The surface this nanobody covers is built from a helical stretch, several strands and the nearby loops of its target, a DUF4440 domain-containing protein from Flavobacterium. It mixes aromatic and aliphatic side chains with polar and charged ones. All the structures and binding effects described here come from computation, not from experiment.

Target sequence: MKKLFLFAVLFASSASFAQDSASPEKIVEWFFSGLNQKTPAIMRPLLLNESVNFDTLMYINGEPKVVSRGATDFLNEFSNIPQSIKLEERISNVIVRNYGQTADVHMDYEFYVNDTLQHSGRNYFFLVAVDGQWKIAHTYDTRKSAK

Starting nanobody: QVQLVESGGGLVQAGGSLRLSCAVSGRTSDVAQNGWFRQAPGKEREFVAGIILKYGLTYVADSAKGRFTISRDNAKNSVYLQMDSLKPEDTALYYCAAALESNIFLTSQGEVYDYWGQGTQVTVSS

In silico complex, binder last:
């Protein structure tokens, strides 16, 4: 394959690549943006499919439990949220590892409702590359100790 | 301790309405979230509706969306489920639940609820 062909393909691919090659961390940023905007239509395309699990380690009556649900149940939580209710995930300390066909993105988070902190913890996203696009394949989060 | 007692179930024709009530007693000021769940014979318990009390934020399962409304009267320490346009598929034992913490994005998950009532039967005839 000649380098001139590769350069021409890269130039055309650069235009398409800017749309299709958002980094794993950009996908996760878009996911939190969709959450903050209460917009499932932004979040749904970022998920691999409707079978993506959202797992949470939490403490219920002082005992640790992992609570699991699918993407459909998670997204349905937004269906009746009034416009007057502000949601915000604030993230920090982002770590990204890209393995080519898979990636990890994890960060500290604080979740606010109407500027009041509800909980915090660490959120972890597992992504896969499908058809030139990163998709969220699994999410897991932990909460800091509940009172 | 929090105690929950459901009432208002019964037999109703398809297309009809019922209002379920859940009397909450004990440490009622500690309740942050209420939910309604249902279980038909031979089926898994399923989420129907939930409310985060601090914000009045409500969630309704897709199967009940547009037909059921959850509400809370803090003065009466009561949770309600208004059920309209009832279908035979709504036939189930309905449970009221309470959680001591708000669990936004986990409202539909039974594991986050600390206290449960005994249930009230709803039967919808065709």
């Amino acid at each position: 394959m000649k380098k001139l062909f590769l350069f021409a393909v890269l130039f055309a691919s650069s235009a398409s690549f800017a749309q299709d090659s958002a980094s794993p961390e950009k996908i996760v940023e878009w996911f939190f943006s969709g959450l903050n905007q209460k917009t499932p239509a932004i979040m749904r395309p970022l998920l691999l499919n409707e079978s993506v699990n959202f797992d949470t380690l939490m403490y219920i009556n002082g005992e640790p439990k992992v609570v699991s649900r699918g993407a459909t149940d998670f997204l349905n939580e937004f269906s009746n949220i009034p416009q007057s209710i502000k949601l915000e995930e604030r993230i920090s300390n982002v770590i990204v590892r890209n393995y080519g066909q898979t990636a990890d993105v994890h960060m500290d988070y604080e979740f606010y409702v109407n500027d009041t902190l509800q909980h915090s913890g660490r959120n972890y996203f597992f992504l896969v590359a499908v058809d030139g696009q990163w998709k969220i394949a699994h999410t897991y989060d932990t909460r800091k100790s509940a009172k | 301790q929090v105690q929950l007692v459901e009432s208002g179930g019964g037999l109703v024709q398809a297309g009809g309405s019922l209002r379920l009530s859940c009397a909450v007693s004990g440490r009622t000021s500690d309740v942050a979230q209420n939910g309604w769940f249902r279980q038909a014979p031979g089926k898994e318990r399923e989420f129907v509706a939930g409310i985060i009390l601090k914000y009045g934020l409500t969630y309704v399962a897709d199967s009940a969306k547009g037909r059921f409304t959850i509400s809370r009267d803090n003065a009466k320490n009561s949770v309600y489920l208004q059920m309209d346009s009832l279908k035979p598929e709504d036939t189930a034992l309905y449970y009221c639940a309470a959680a001591l913490e708000s669990n936004i994005f986990l409202t539909s998950q039974g594991e986050v609820y600390d206290y449960w009532g005994q249930g009230t039967q709803v039967t919808v005839s065709s």

Residues are numbered sequentially along each chain, without an antibody numbering scheme. At the outset, the binder's Y55, L57 and Y59 in CDR2 lie against the target, along with a stretch of CDR3 between I104 and V112, and framework residue D62 hydrogen-bonds to target N76. Each variant is made from, and compared with, the best design so far, called the working design.

Per the model, F105V in CDR3 probably leaves recognition of the target intact. The phenylalanine rests against target F74, F78 and F111, with backbone hydrogen bonds to R69 and E77. The smaller valine keeps only F78 and the bond to R69. Elsewhere, contacts come and go: binder I104 reaches target I81, for example, while binder Y55 loses its hydrogen bond to target Q118. The gains may offset the losses, and F105 stays.

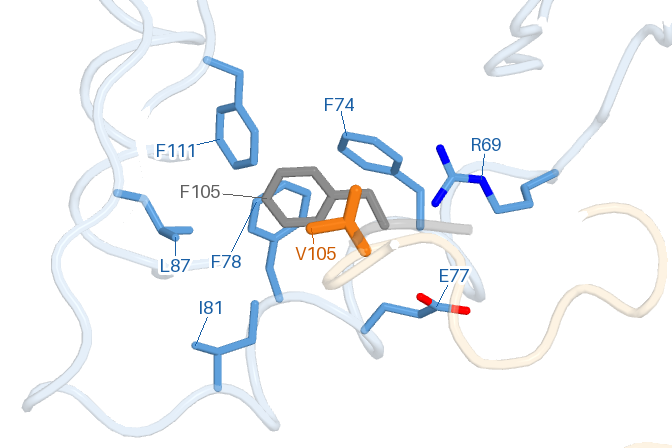
F105V, with the old side chain in gray, the new one in orange and target residues, including F74, F78 and F111, in blue. Dashes in these pictures mark polar contacts in a single prediction; some don't hold up in repeat predictions, and the text doesn't count them.

T107F/Q109R, a pair of CDR3 swaps, is predicted to be neutral for binding. Threonine hydrogen-bonds to target E77 through both side chain and backbone, whereas phenylalanine simply leans on it, and binder S108 picks up a hydrogen bond to E77. Arginine at 109 lies against target V67 and R69, as glutamine does. The separate effects of the swaps are unknown, and neither is kept.

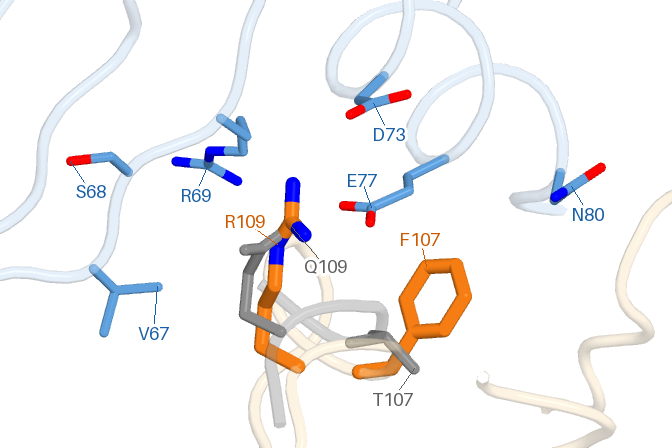
T107F/Q109R, shown with target V67, R69, D73 and E77.

After L106N in CDR3, the predicted affinity for the target is lower. Leucine sits against target T56, M58 and R69, while asparagine only grazes these and their neighbors. Methionine and the carbon stem of an arginine offer a greasy surface, which probably suits leucine better than a polar amide that must shed water to sit there. L106 remains.

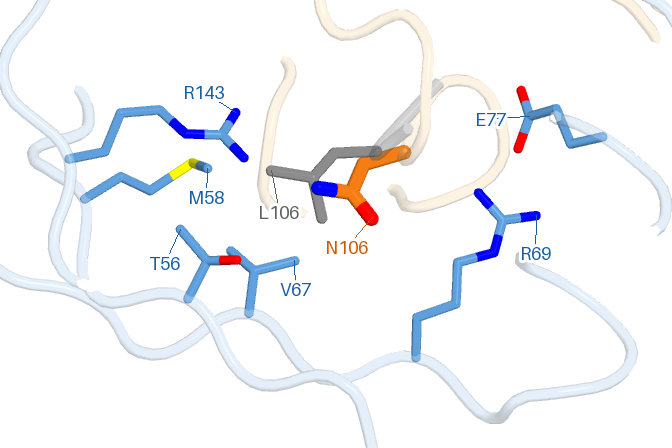
L106N, shown with target T56, M58 and R69.

There is reason to expect that T58K/E111L, in CDR2 and CDR3 respectively, makes binding to the target much weaker. Beforehand, binder T58 just brushes target N80, and binder E111 brushes target I60 and V67. The variant cannot be placed on the target with confidence, so there are no new contacts to interpret. Adding a positive charge while removing a negative one could matter, but neither swap can be singled out. Both are dropped.

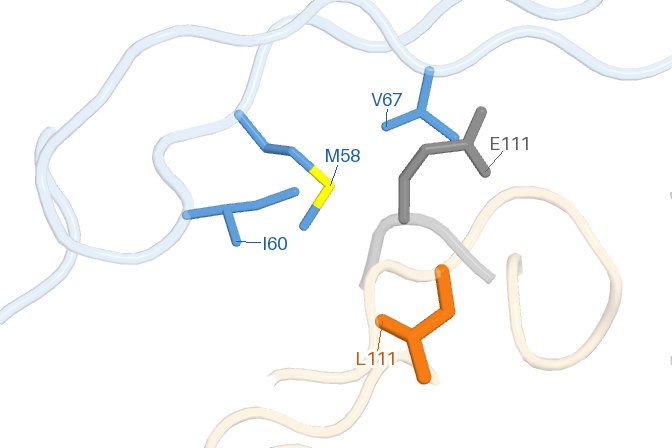
E111L, with the variant laid onto the earlier design's pose near target M58, I60 and V67.

Per the model, L57I in CDR2 probably leaves recognition of the target unchanged. Leucine touches target I81 and P82, and isoleucine touches I81 and I85. Binder Y55 also gains a hydrogen bond to the backbone of target V113, and binder L106 reaches target R143. The two isomers seem to serve this nonpolar loop about equally, and the working design stands.

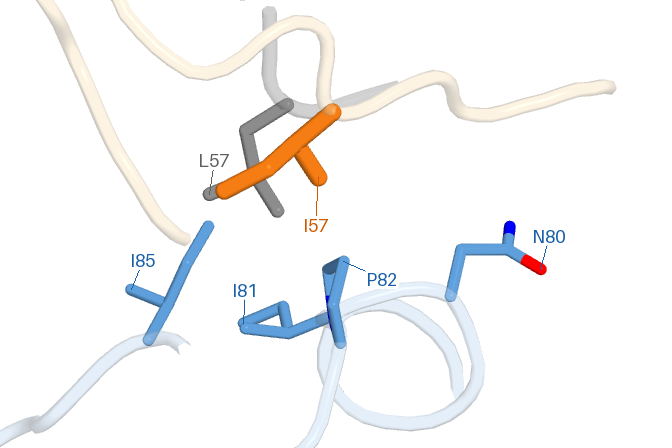
L57I, shown with target I81, P82 and I85.

L57W is predicted to be favorable for binding. Tryptophan keeps the contact with target I81 and trades P82 for L87, on a strand. Binder L106 again reaches target R143, but it does so with L57I too, so that is unlikely to be the explanation. More plausibly, the broad indole ring covers hydrophobic surface that the smaller side chains cannot span. W57 enters the working design.

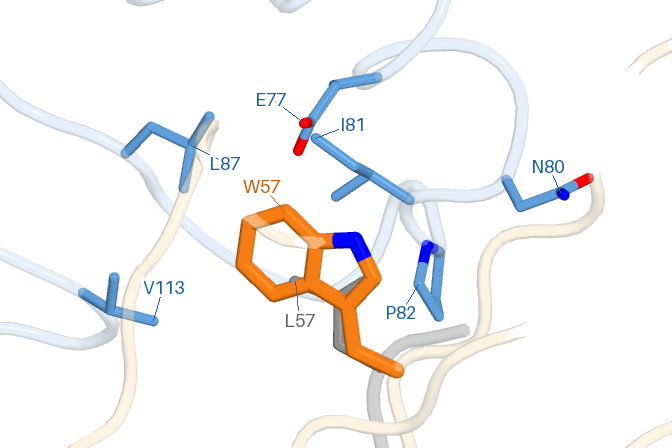
L57W, shown with target I81, P82 and L87.

After T58H in CDR2, the computed affinity for the target is higher. Threonine scarcely reaches target N80, whereas the larger histidine ring settles against it. No other contact changes, so this fuller fit against a polar side chain is the likely source of the gain. H58 is carried forward.

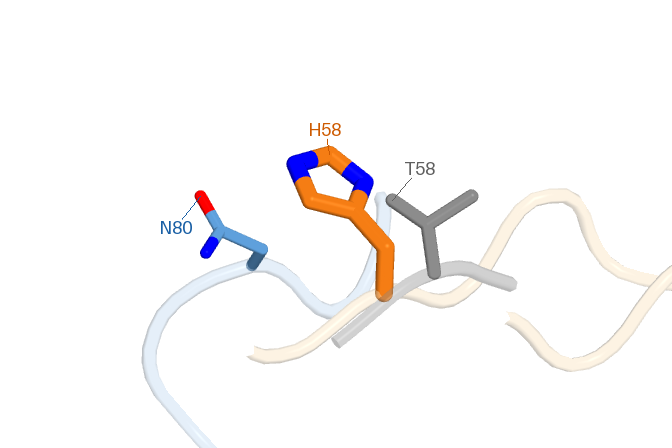
T58H, shown with target N80.

There is reason to expect that W57I makes binding to the target weaker. In the current working design, tryptophan hydrogen-bonds to the backbone of target E77 as well as lying against I81 and L87. Isoleucine keeps only I81, and binder I104 loses touch with target Q118. Isoleucine has neither the indole's reach nor its NH donor, which fits its earlier tie with leucine. W57 is retained.

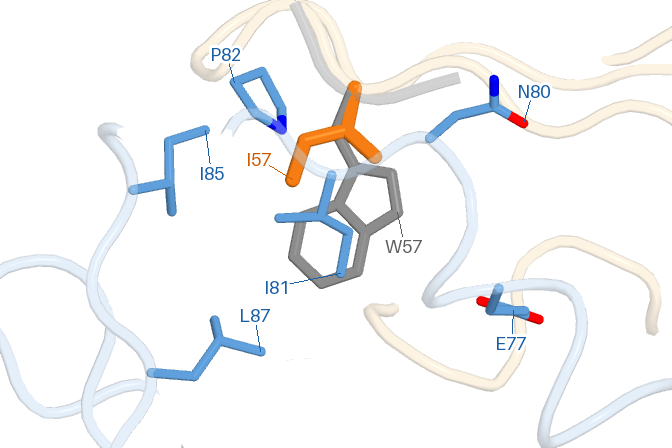
W57I, shown with target E77, I81 and L87.

Per the model, H58T/I104F probably enhances recognition of the target. Returning CDR2 position 58 to threonine loosens the contact with target N80. In CDR3, phenylalanine keeps isoleucine's contacts with target F111 and Q118 and its backbone hydrogen bond to R143, and extends to V113 and H119. This variant differs from the earlier L57W design only by I104F, and it surpasses a design that had already improved on that one. The ring at 104 therefore appears helpful in itself, probably by covering more of these strands. Both swaps go into the working design.

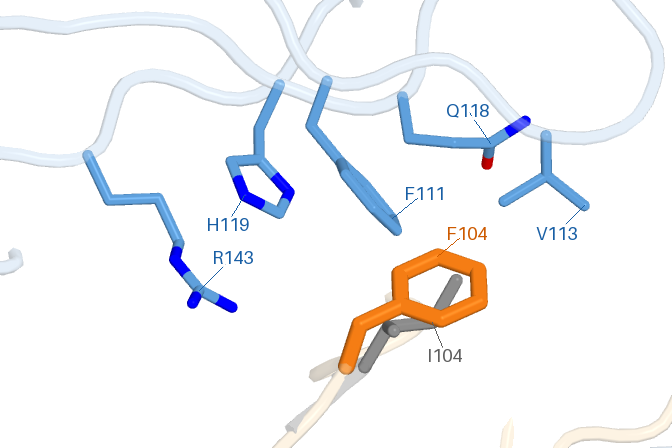
I104F, shown with target F111, V113, Q118, H119 and R143.

Q109S in CDR3 is predicted to be unfavorable for binding. Glutamine lies against target V67, while serine makes only glancing contact with V67 and R69. Arginine also reaches V67 in the earlier double swap, so the position seems to need a side chain long enough to lay its carbons on the valine. Q109 stays.

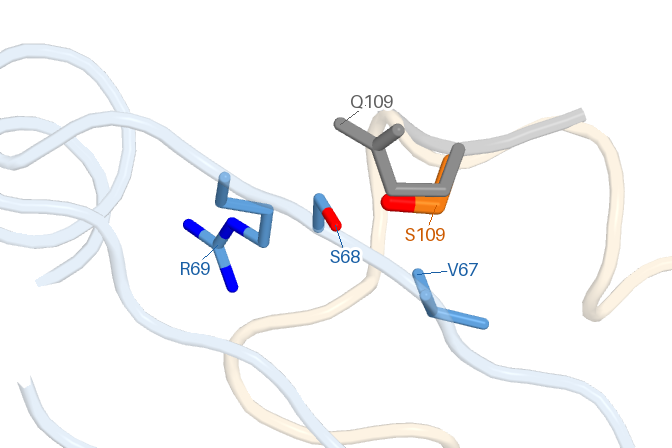
Q109S, shown with target V67, S68 and R69.

After F104Y, the modelled affinity for the target is about the same. Tyrosine preserves the phenylalanine's contacts and adds a hydrogen bond to target Q118, while binder W57 loses its bond to the backbone of target E77. A new hydrogen bond need not be a net gain, since both partners give up bonds to water to form it. The working design keeps F104.

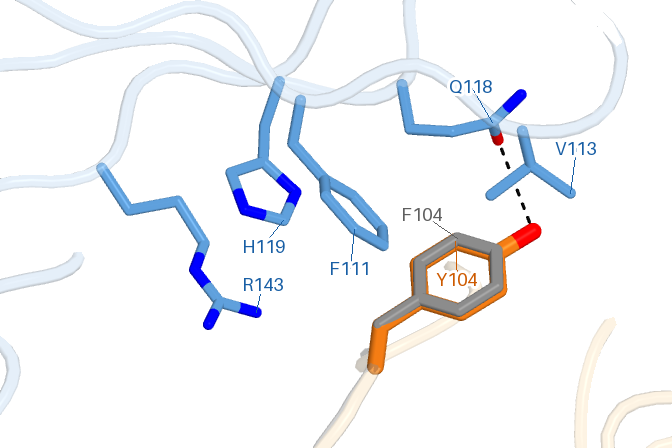
F104Y, shown with target F111, V113, Q118 and H119.

There is reason to expect that T107M makes binding to the target stronger. Threonine's hydrogen bonds to target E77 give way to methionine lying against that residue. Target D73 now meets binder Y59 and accepts a hydrogen bond from binder S108, although binder L106 leaves target T56. The benefit may come from this resettling around D73. Phenylalanine at 107 also leans on E77, yet brings no gain alongside Q109R, so nonpolar bulk alone may not be enough. M107 is adopted.

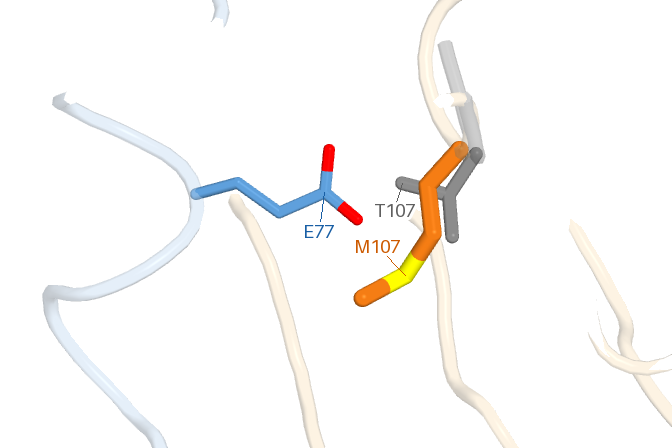
T107M, shown with target E77.

Per the model, Y59W in CDR2 probably impairs recognition of the target. Tyrosine lies along target D73, N76 and E77 on the helix and hydrogen-bonds to D73. Tryptophan keeps N76 and E77 but loses D73 altogether. Binder S108 also loses its bond to D73, and binder M107 comes away from target E77. The bulkier ring, lacking a hydroxyl, seems to unsettle this group of contacts, and Y59 remains.

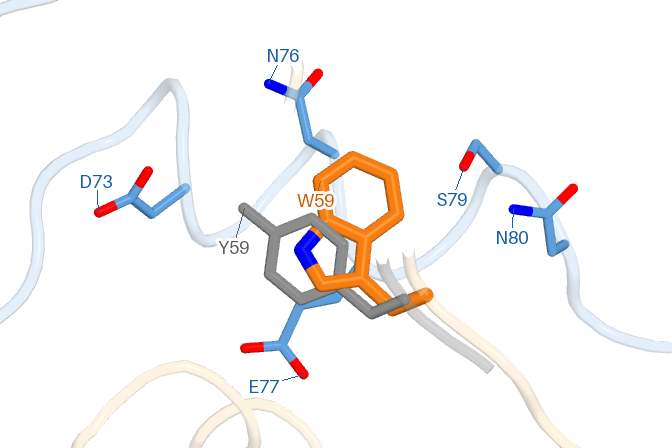
Y59W, shown with target D73, N76 and E77.

Y55L in CDR2 is predicted to be unfavorable for binding. Leucine still touches target I85 and V113 but cannot make tyrosine's hydrogen bond to Q118. Farther off, binder Y59 and S108 lose contacts with target D73. The F105V variant lacks the same Q118 bond at no net cost, so the drop here may also reflect the missing ring or the changes at the helix. Y55 is kept.

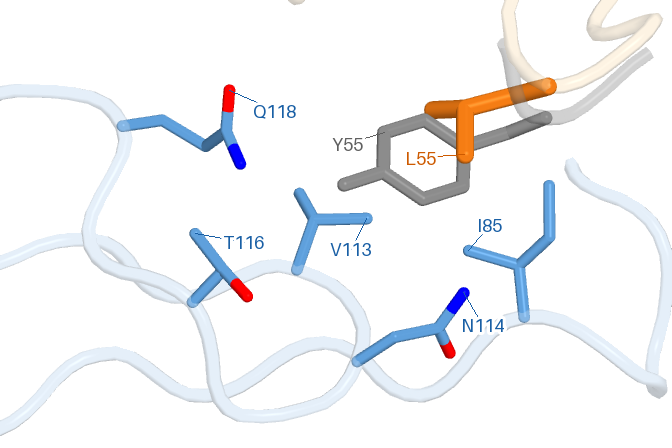
Y55L, shown with target I85, V113 and Q118.

After F104Y, now made with M107 in place, the predicted affinity for the target is essentially unchanged. Tyrosine again keeps the ring's contacts and hydrogen-bonds to target Q118. Binder W57 gains contact with target P82 and I85, while binder E111 slips off target K65. The same result in both backgrounds suggests that the ring matters and the hydroxyl is optional. F104 stays.

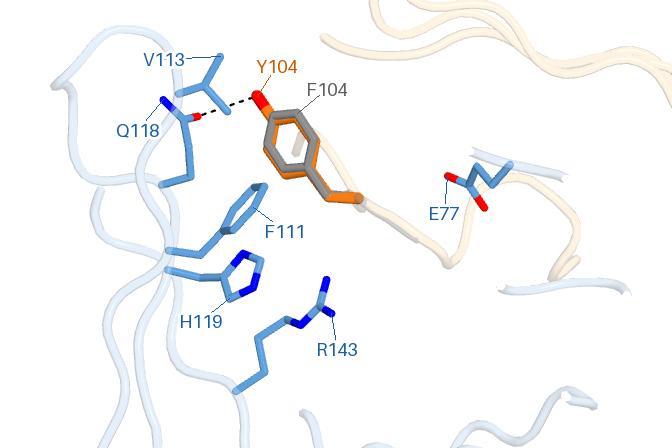
F104Y, shown with target F111, V113, Q118, H119 and R143.

There is reason to expect that E111D in CDR3 makes binding to the target neither stronger nor weaker. Glutamate rests against target K65 and V67. The shorter aspartate gives up V67 but forms a salt bridge with K65. The two changes may cancel, particularly as salt bridges exposed to water often contribute little. The working design keeps E111.

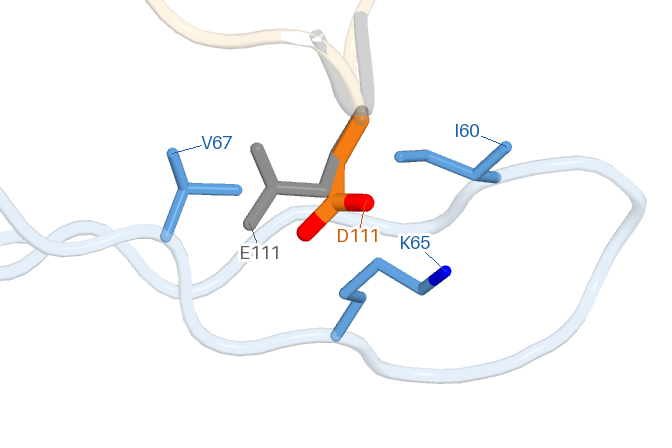
E111D, shown with target I60, K65 and V67.

Per the model, W57I, now made alongside F104 and M107, probably impairs recognition of the target. Tryptophan's contacts with target I81 and L87 and its hydrogen bond to the E77 backbone are replaced by contact with I85. Binder Y55 loses target I85, and binder F104 loses target H119. The indole seems to support its neighbors as well as making contacts of its own, and W57 is retained.

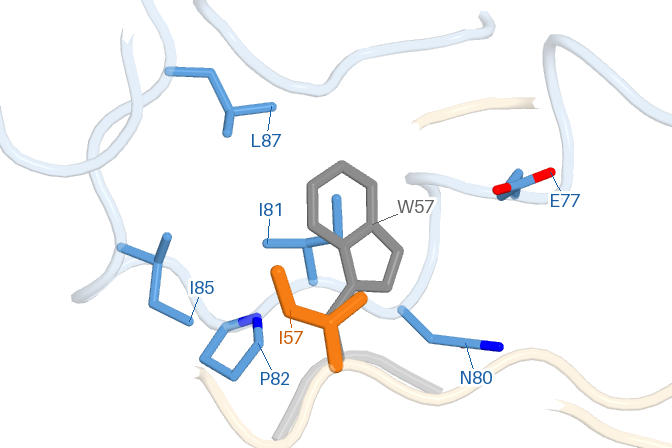
W57I, shown with target E77, I81, I85 and L87.

The best design overall carries L57W/I104F/T107M, with position 58 back at its original threonine. It is predicted to bind far better than the starting nanobody, and its interface is modelled with confidence.

Final nanobody: QVQLVESGGGLVQAGGSLRLSCAVSGRTSDVAQNGWFRQAPGKEREFVAGIILKYGWTYVADSAKGRFTISRDNAKNSVYLQMDSLKPEDTALYYCAAALESNFFLMSQGEVYDYWGQGTQVTVSS

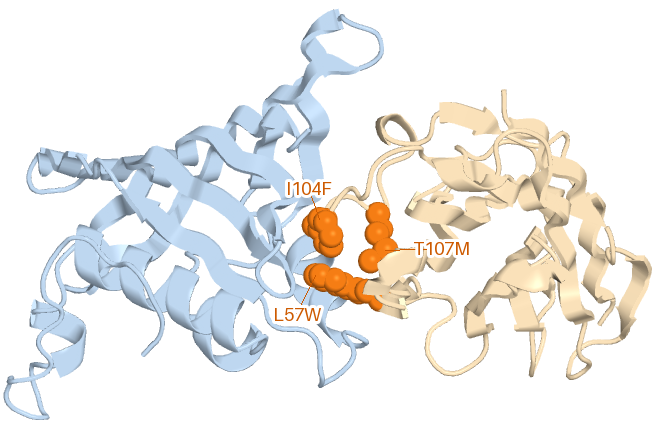
The whole final complex, with the target in pale blue, the binder in pale orange and the side chains that differ from the start as orange spheres.

For this target, the predictions favor aromatic rings over the hydrophobic loop and strands: tryptophan at binder position 57 against target I81 and L87, and phenylalanine or tyrosine at 104 across target F111, V113, Q118 and H119. They favor tyrosine at binder positions 55 and 59, where it can hydrogen-bond to target Q118 and D73 respectively. In CDR3, they prefer leucine at 106 against target M58 and R69, methionine at 107 beside target E77, and a long side chain such as glutamine at 109 over target V67.

There is latitude at binder position 105, where valine matches phenylalanine in the starting design, and at 111, where either acidic residue serves. Histidine at binder position 58 is favorable by itself but is untested with F104. The predictions argue against a smaller aliphatic side chain at 55 or 57, tryptophan at 59, a polar amide at 106, serine at 109 and, most strongly, the pair T58K/E111L.